Designing a nanobody against Cmr5

The target is the CRISPR type III-B/RAMP module-associated protein Cmr5 from the TACK group, or possibly one domain of it.

Target sequence: MPQMIEEKDILDLAARIAVQARIDGVERSQMENLLASVETSSDPKMSPYFVTLYAYSRVGRKEMGEKTAALIHEAMNKLYEAGCEREEVRKLLGLAKWVYESFEEKELKEEKEGKEELTKVLREIINDVLKRRKTDTRNLTFRDTLEIIRAFREKASKLKSKG

Starting nanobody, numbered sequentially along the chain: QVQLVESGGGLVQAGGSLRLSCAASGRTSSLKVMGWFRQAPGKERESVAAIVLSRGATHYADSVKGRFTISRDNSKNTVYLQMNSLKPEDTAVYYCAAKEKVLNLGPENFDYWGQGTQVTVSS

Computed backbone of the complex, before any changes:
């Protein structure tokens, strides 16, 4: 019997997508396009399908990682089965965008060396948290993700002070 | 703009069963979720069960899992609560409630409420 989804489940799903998108190297413009795809259908019940199709359409173009697309697909299936529509899809992807953006540092992002170092640091933090929690991205919670964000902000601050 | 009418409450011995009904009328096409809350004297109103009308996804309070079953008949705009293995602790006023959004099952998020029906479980 299908179970209802609570807001905390939305947060977890959003976090998983955002963290995997960073691991897969999905660009910010694709996160924006993913969110925009929510509005493609005139029927709000179909938003999960259109978002899923958009995500997979970007895999062959190397614009969306396979694992990111799979997490999006799983999230959209869960929303659909729970009776969620465009409003809940929009909320999930908006939250995913916020989490994704939490791993940015504008001053460092504008330089090639800074961007590369931020990416390396983020991956190290993600791997450390996943190992300590004995989990993976598919089972990541929003609470674990807040820990990743906090550690990232600390490391980013140290990198800025070196420059 | 939506009215909810409960029926089926009453007095029952512990271990017995009751079936509550809630009929919705008015502008029901906007409703996404219907559910049941209960309030015992001196206690806060608490969620019992809820169902998403479009696809039938459900939620149950831990205290009623396995004993209560929520169901819907969309052709009649009606939801039911089958209450089995009733305990004196289940004694409360039961309220039908409905909302236009799927998420957040706290009572503050329900838009429409019935008048309540008393369920009394004697030991």

All structures and outcomes here are computed predictions, and none comes from a binding measurement.

The first mutant, p.Val102Glu in CDR3 of the nanobody, scores far below the starting design. Val102 only grazes the target's Met4, Ala82, Gly83, Cys84 and Glu88, and with glutamate the complex cannot be modelled reliably. A negative charge is probably unwelcome among these mostly nonpolar groups and beside an acid.

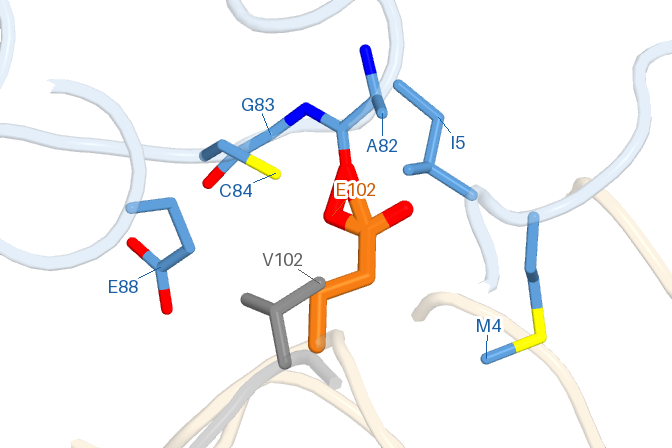
Position 102 in p.Val102Glu, with the old side chain gray, the new one orange, and target residues including Met4, Ala82 and Glu88 blue. Only one of the repeated predictions is pictured each time, with dashes for its possible hydrogen bonds; the discussion ignores those that don't recur across predictions.

In CDR2, p.Arg55Ile scores below the starting design, which is still the current lead. Arg55 lies against the target's Tyr80, Glu81 and Gly83, hydrogen bonds to Tyr80, including its backbone, and forms a salt bridge with Glu81. Isoleucine rests on Glu81, Ala82 and Gly83 but cannot supply those polar bonds, which likely explains the drop.

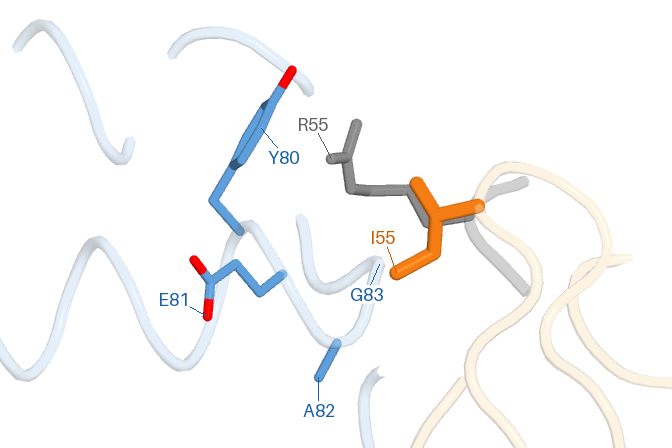
The p.Arg55Ile replacement beside target residues Tyr80 to Gly83.

The CDR1 replacement p.Lys32Arg scores above the current lead and is carried forward. Lysine forms a salt bridge with the target's Glu85, which arginine hardly reaches in this model, while the nanobody's Leu103 gains contact with target Glu6. These changes do not clearly explain the improvement.

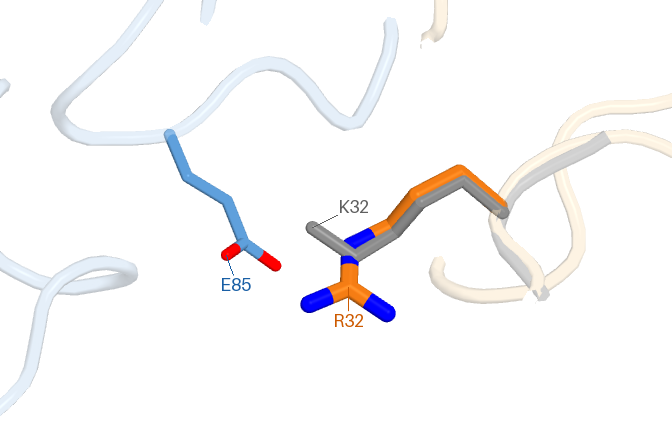
The p.Lys32Arg replacement with target Glu85.

With p.Thr58Phe in CDR2, the design scores level with the current lead, and threonine stays. Both residues hydrogen bond through their backbone to the backbone of the target's Pro2 and Met4. The ring adds contact with target Met1 and Gln3 to no evident benefit, suggesting that the main chain does the work here.

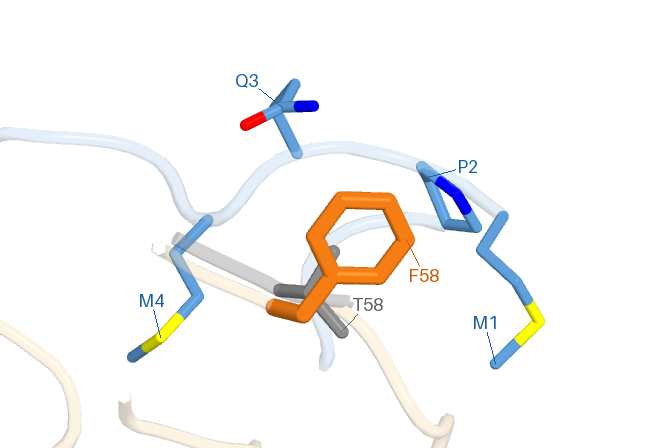
The p.Thr58Phe replacement alongside target residues Met1 to Met4.

The CDR3 mutant p.Asn104Gly scores above the current lead and takes its place. Asn104 hydrogen bonds to the target's Glu7; glycine makes no lasting contact, though the nanobody's Ala50 now meets target Met4. The hydrogen bond appears dispensable, and glycine's flexibility may let the loop settle more comfortably.

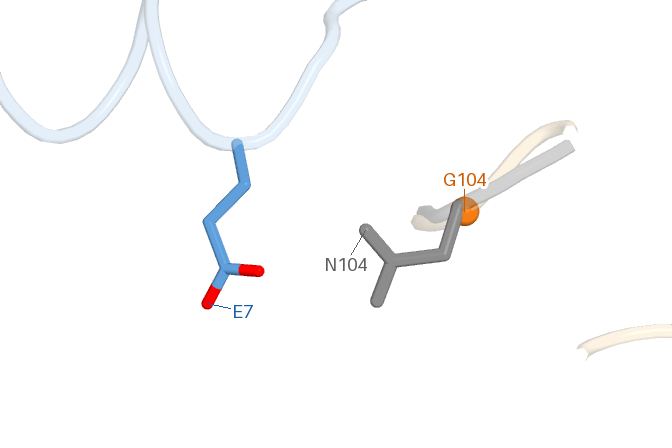
The p.Asn104Gly replacement with target Glu7.

Back in CDR2, p.His59Val scores below the current lead. Histidine and valine both rest against the target's Met4. Elsewhere, the nanobody's Ala50 loses Met4 and its Ala57 gains target Gln3. The smaller, branched side chain may enclose the methionine less well, although the contacts leave the cause uncertain.

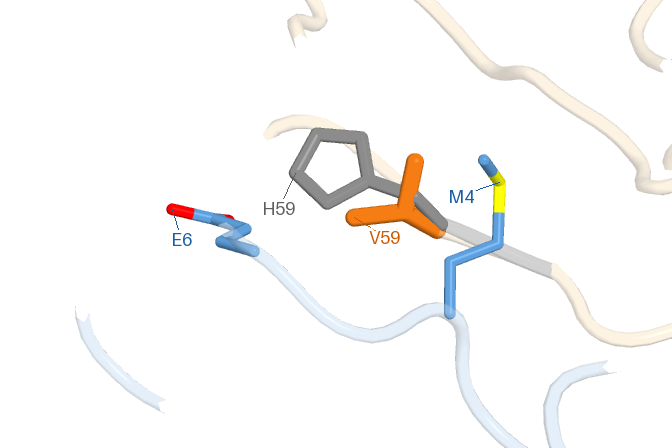
The p.His59Val replacement near target Met4 and Glu6.

Another CDR2 mutant, p.Gly56Asn, also scores below the current lead. Either residue merely brushes the target's Met1 and Pro2, but with asparagine the neighbouring Arg55 loses a hydrogen bond to target Tyr80. Glycine may allow a backbone shape that positions the arginine.

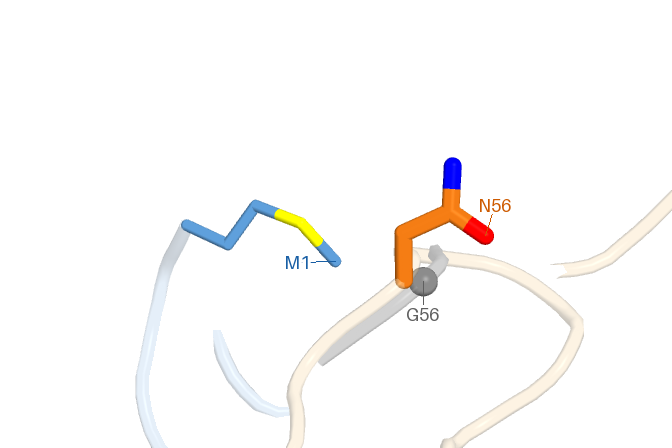
The p.Gly56Asn replacement near target Met1.

For p.Ile51Phe in CDR2, the score is below that of the current lead. Isoleucine has only marginal contact with the target's Met4, and phenylalanine with Met1 and Met4. The interface offers no clear explanation; the ring may fit poorly within the nanobody itself.

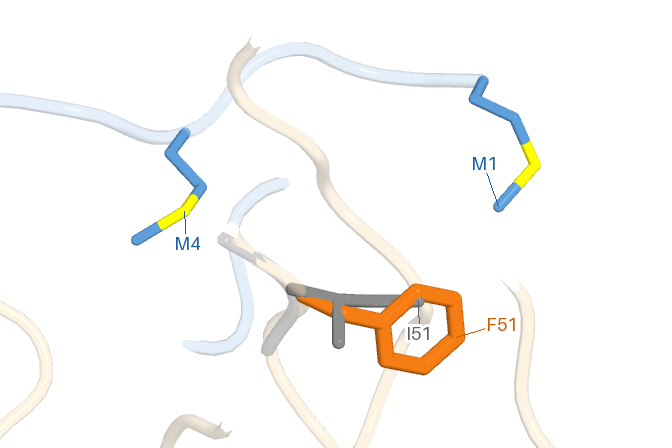
The p.Ile51Phe replacement with target Met1 and Met4.

Restoring lysine in CDR1, p.Arg32Lys, scores about the same as the current lead, so arginine is kept. In the lead, which now carries Gly104, Arg32 hydrogen bonds to the backbone of the target's Gly83, lies against Glu85 and forms a salt bridge with Glu88. Lysine pairs with Glu85 instead. Either positive side chain seems to suit this acidic patch, and arginine's earlier advantage may depend on the rest of the design.

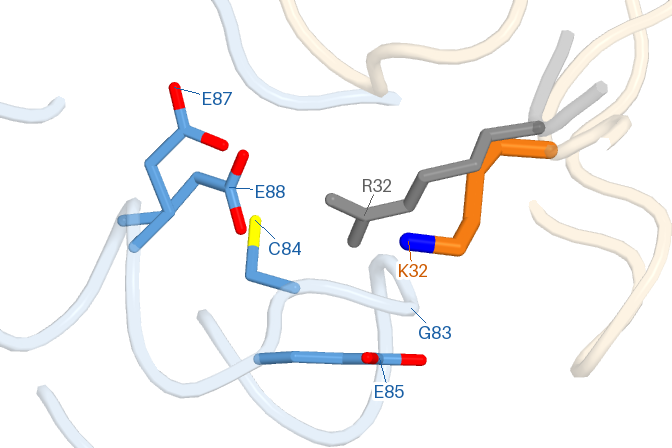
The p.Arg32Lys replacement near target Gly83, Glu85 and Glu88.

The CDR3 replacement p.Val102Tyr scores above the current lead and is retained. Where valine makes only glancing contacts, tyrosine fits against the target's Met4, Ile5, Ala82, Gly83, Cys84 and Glu88, and hydrogen bonds to the backbone of Ile5 and Ala82. The nanobody's Ala50 gives up Met4, and its Leu103 gives up Ile5 and Glu88. A large, uncharged ring with a polar tip apparently fills this space well enough to outweigh those losses.

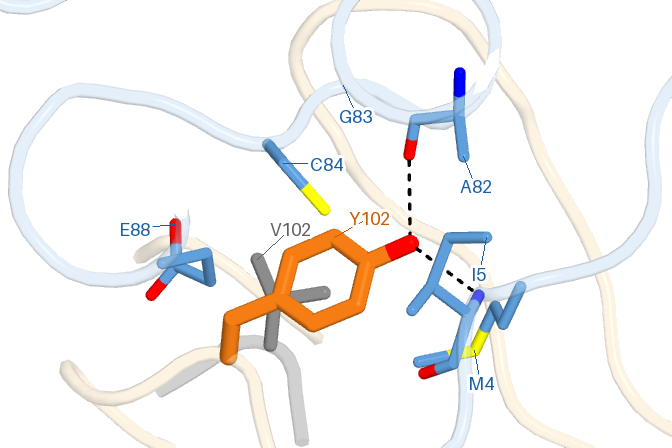
The p.Val102Tyr replacement among target Met4, Ile5, Ala82 to Cys84 and Glu88.

At the next CDR3 position, p.Leu103Glu scores far below the current lead. Leucine lies against the target's Glu6, Ile10 and Lys91. Glutamate keeps Ile10 and forms a salt bridge with Lys91, but brings its charge close to target Glu7. The nanobody's Arg55 and Lys101 also stop nestling against target Glu81 and Glu87, respectively. Repulsion and the loss of leucine's nonpolar surface probably cost more than the salt bridge returns.

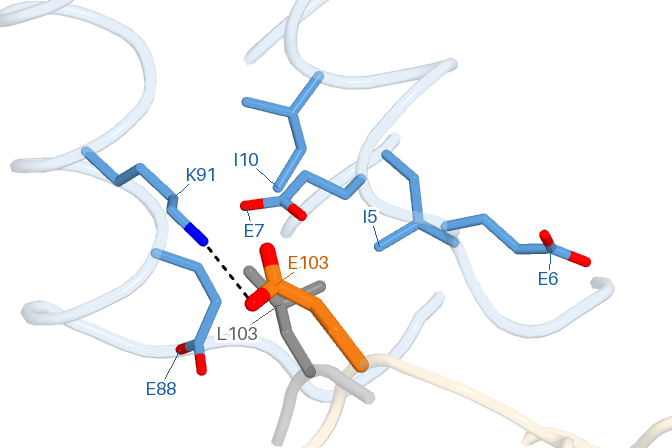
The p.Leu103Glu replacement near target Glu6, Glu7, Ile10 and Lys91.

The charge reversal p.Arg55Glu in CDR2 scores below the current lead. Glutamate touches only the target's Ala82 and Gly83, giving up the bonds to Tyr80 and Glu81. The nanobody's Leu103 regains target Glu88, while its Lys101 sits less closely against Glu87. As with isoleucine, the likely cause is the loss of a long, positive hydrogen bond donor.

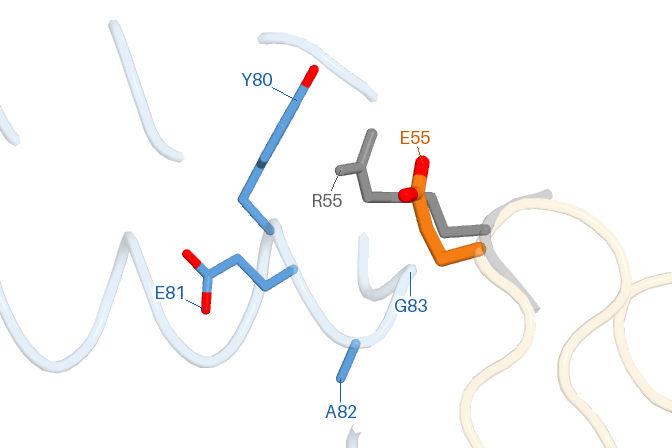
The p.Arg55Glu replacement beside target residues Tyr80 to Gly83.

Shortening a CDR3 side chain with p.Leu103Val gives a score far below the current lead's. Valine contacts the target's Glu6 and Glu7 but misses Ile10 and Lys91. The nanobody's Arg55 loses its salt bridge with target Glu81, and its Tyr102 loses contact with Ile5 and the hydrogen bond to Ala82. Nonpolar character alone seems insufficient: leucine's reach may help seat the whole interface.

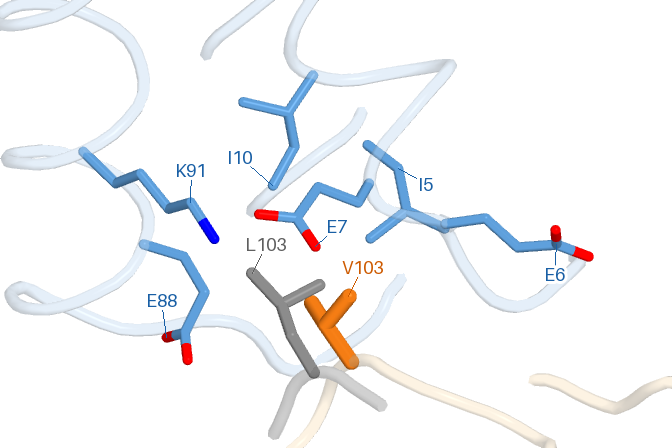
The p.Leu103Val replacement near target Glu6, Glu7, Ile10 and Lys91.

The mutant p.Tyr102Phe, in CDR3, scores below the current lead. The ring stays against the target's Ala82, Gly83, Cys84 and Glu88, but contact with Met4 and Ile5 disappears, along with the hydrogen bonds to the target backbone. The nanobody's Lys101 also lies less snugly against target Glu87. Since only the hydroxyl is removed, that group probably anchors the ring.

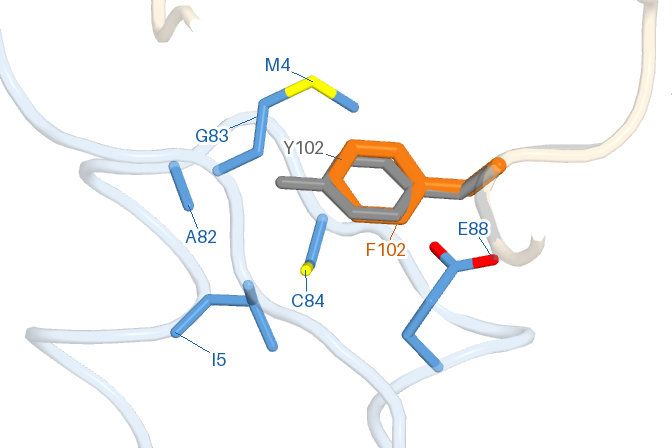
The p.Tyr102Phe replacement among target Met4, Ile5, Ala82 to Cys84 and Glu88.

In CDR2, p.Ser54Arg scores neither clearly above nor below the current lead, and serine remains. Serine skims the target's Gly83, whereas arginine reaches Lys45 and forms a salt bridge with Glu85. The nanobody's Arg55 trades a hydrogen bond to target Tyr80 for one to the Glu81 backbone, and its Leu103 picks up target Glu88. Gains and losses may simply cancel.

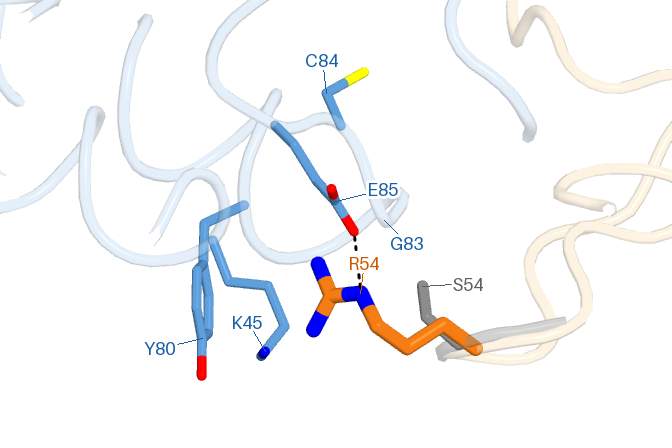
The p.Ser54Arg replacement near target Lys45, Gly83 and Glu85.

Enlarging a CDR3 side chain with p.Leu103Tyr scores far below the current lead. Leucine's fit against the target's Glu6, Ile10 and Lys91 gives way to a complex with no dependable predicted arrangement. The ring may be too bulky, which, together with the glutamate and valine results, suggests a site selective for leucine's size and shape.

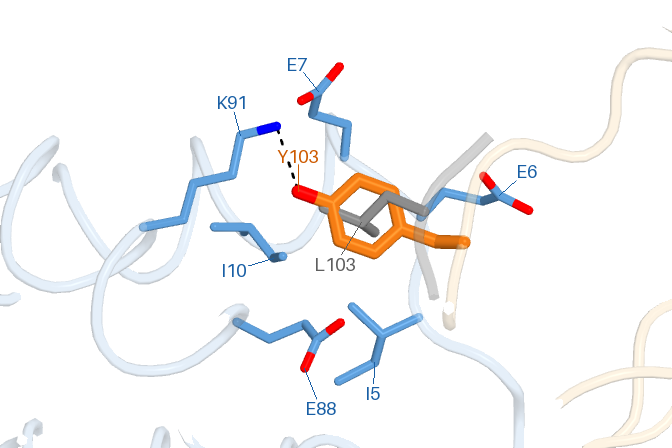
The p.Leu103Tyr replacement near target Glu6, Glu7, Ile10 and Lys91.

The best design overall combines p.Lys32Arg, p.Asn104Gly and p.Val102Tyr. It scores far above the starting nanobody, and its interface is predicted with confidence.

Final sequence: QVQLVESGGGLVQAGGSLRLSCAASGRTSSLRVMGWFRQAPGKERESVAAIVLSRGATHYADSVKGRFTISRDNSKNTVYLQMNSLKPEDTAVYYCAAKEKYLGLGPENFDYWGQGTQVTVSS

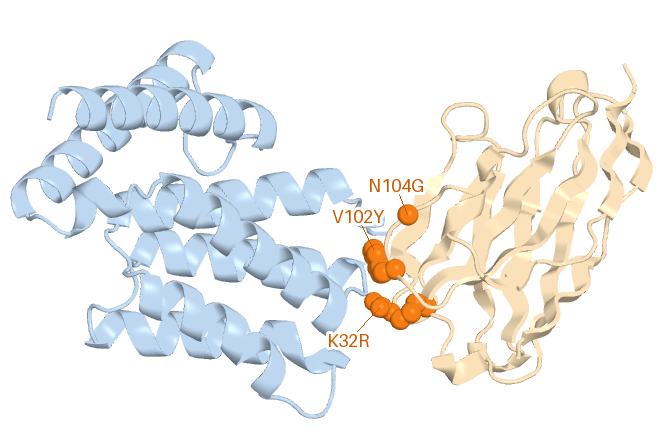
The whole final complex, with the target pale blue, the nanobody pale orange and side chains that differ from the start as orange spheres.

The predictions favor a binder that grips both the target's N-terminal segment and its stretch from Tyr80 to Lys91. On the nanobody, Tyr102 bridges these regions with an aromatic ring and a hydroxyl, while Leu103 provides a medium-sized nonpolar side chain against target Ile10 and Lys91. The nanobody's Val33, Val52, Ala57, His59 and Leu105 surround target Met4, and position 58 contributes mainly backbone hydrogen bonds.

The target's acidic residues are best met by positive side chains on the nanobody: Arg55 for Glu81, arginine or lysine at 32 for Glu88 or Glu85, and Lys101, which was never varied, for Glu87. Glycine is favored at nanobody positions 56 and 104, while larger side chains at 54 and 58 add contacts without a predicted gain. The replacements to avoid are glutamate at 55, 102 or 103, isoleucine at 55, a smaller or larger side chain at 103, removal of the hydroxyl at 102, valine at 59 and phenylalanine at 51.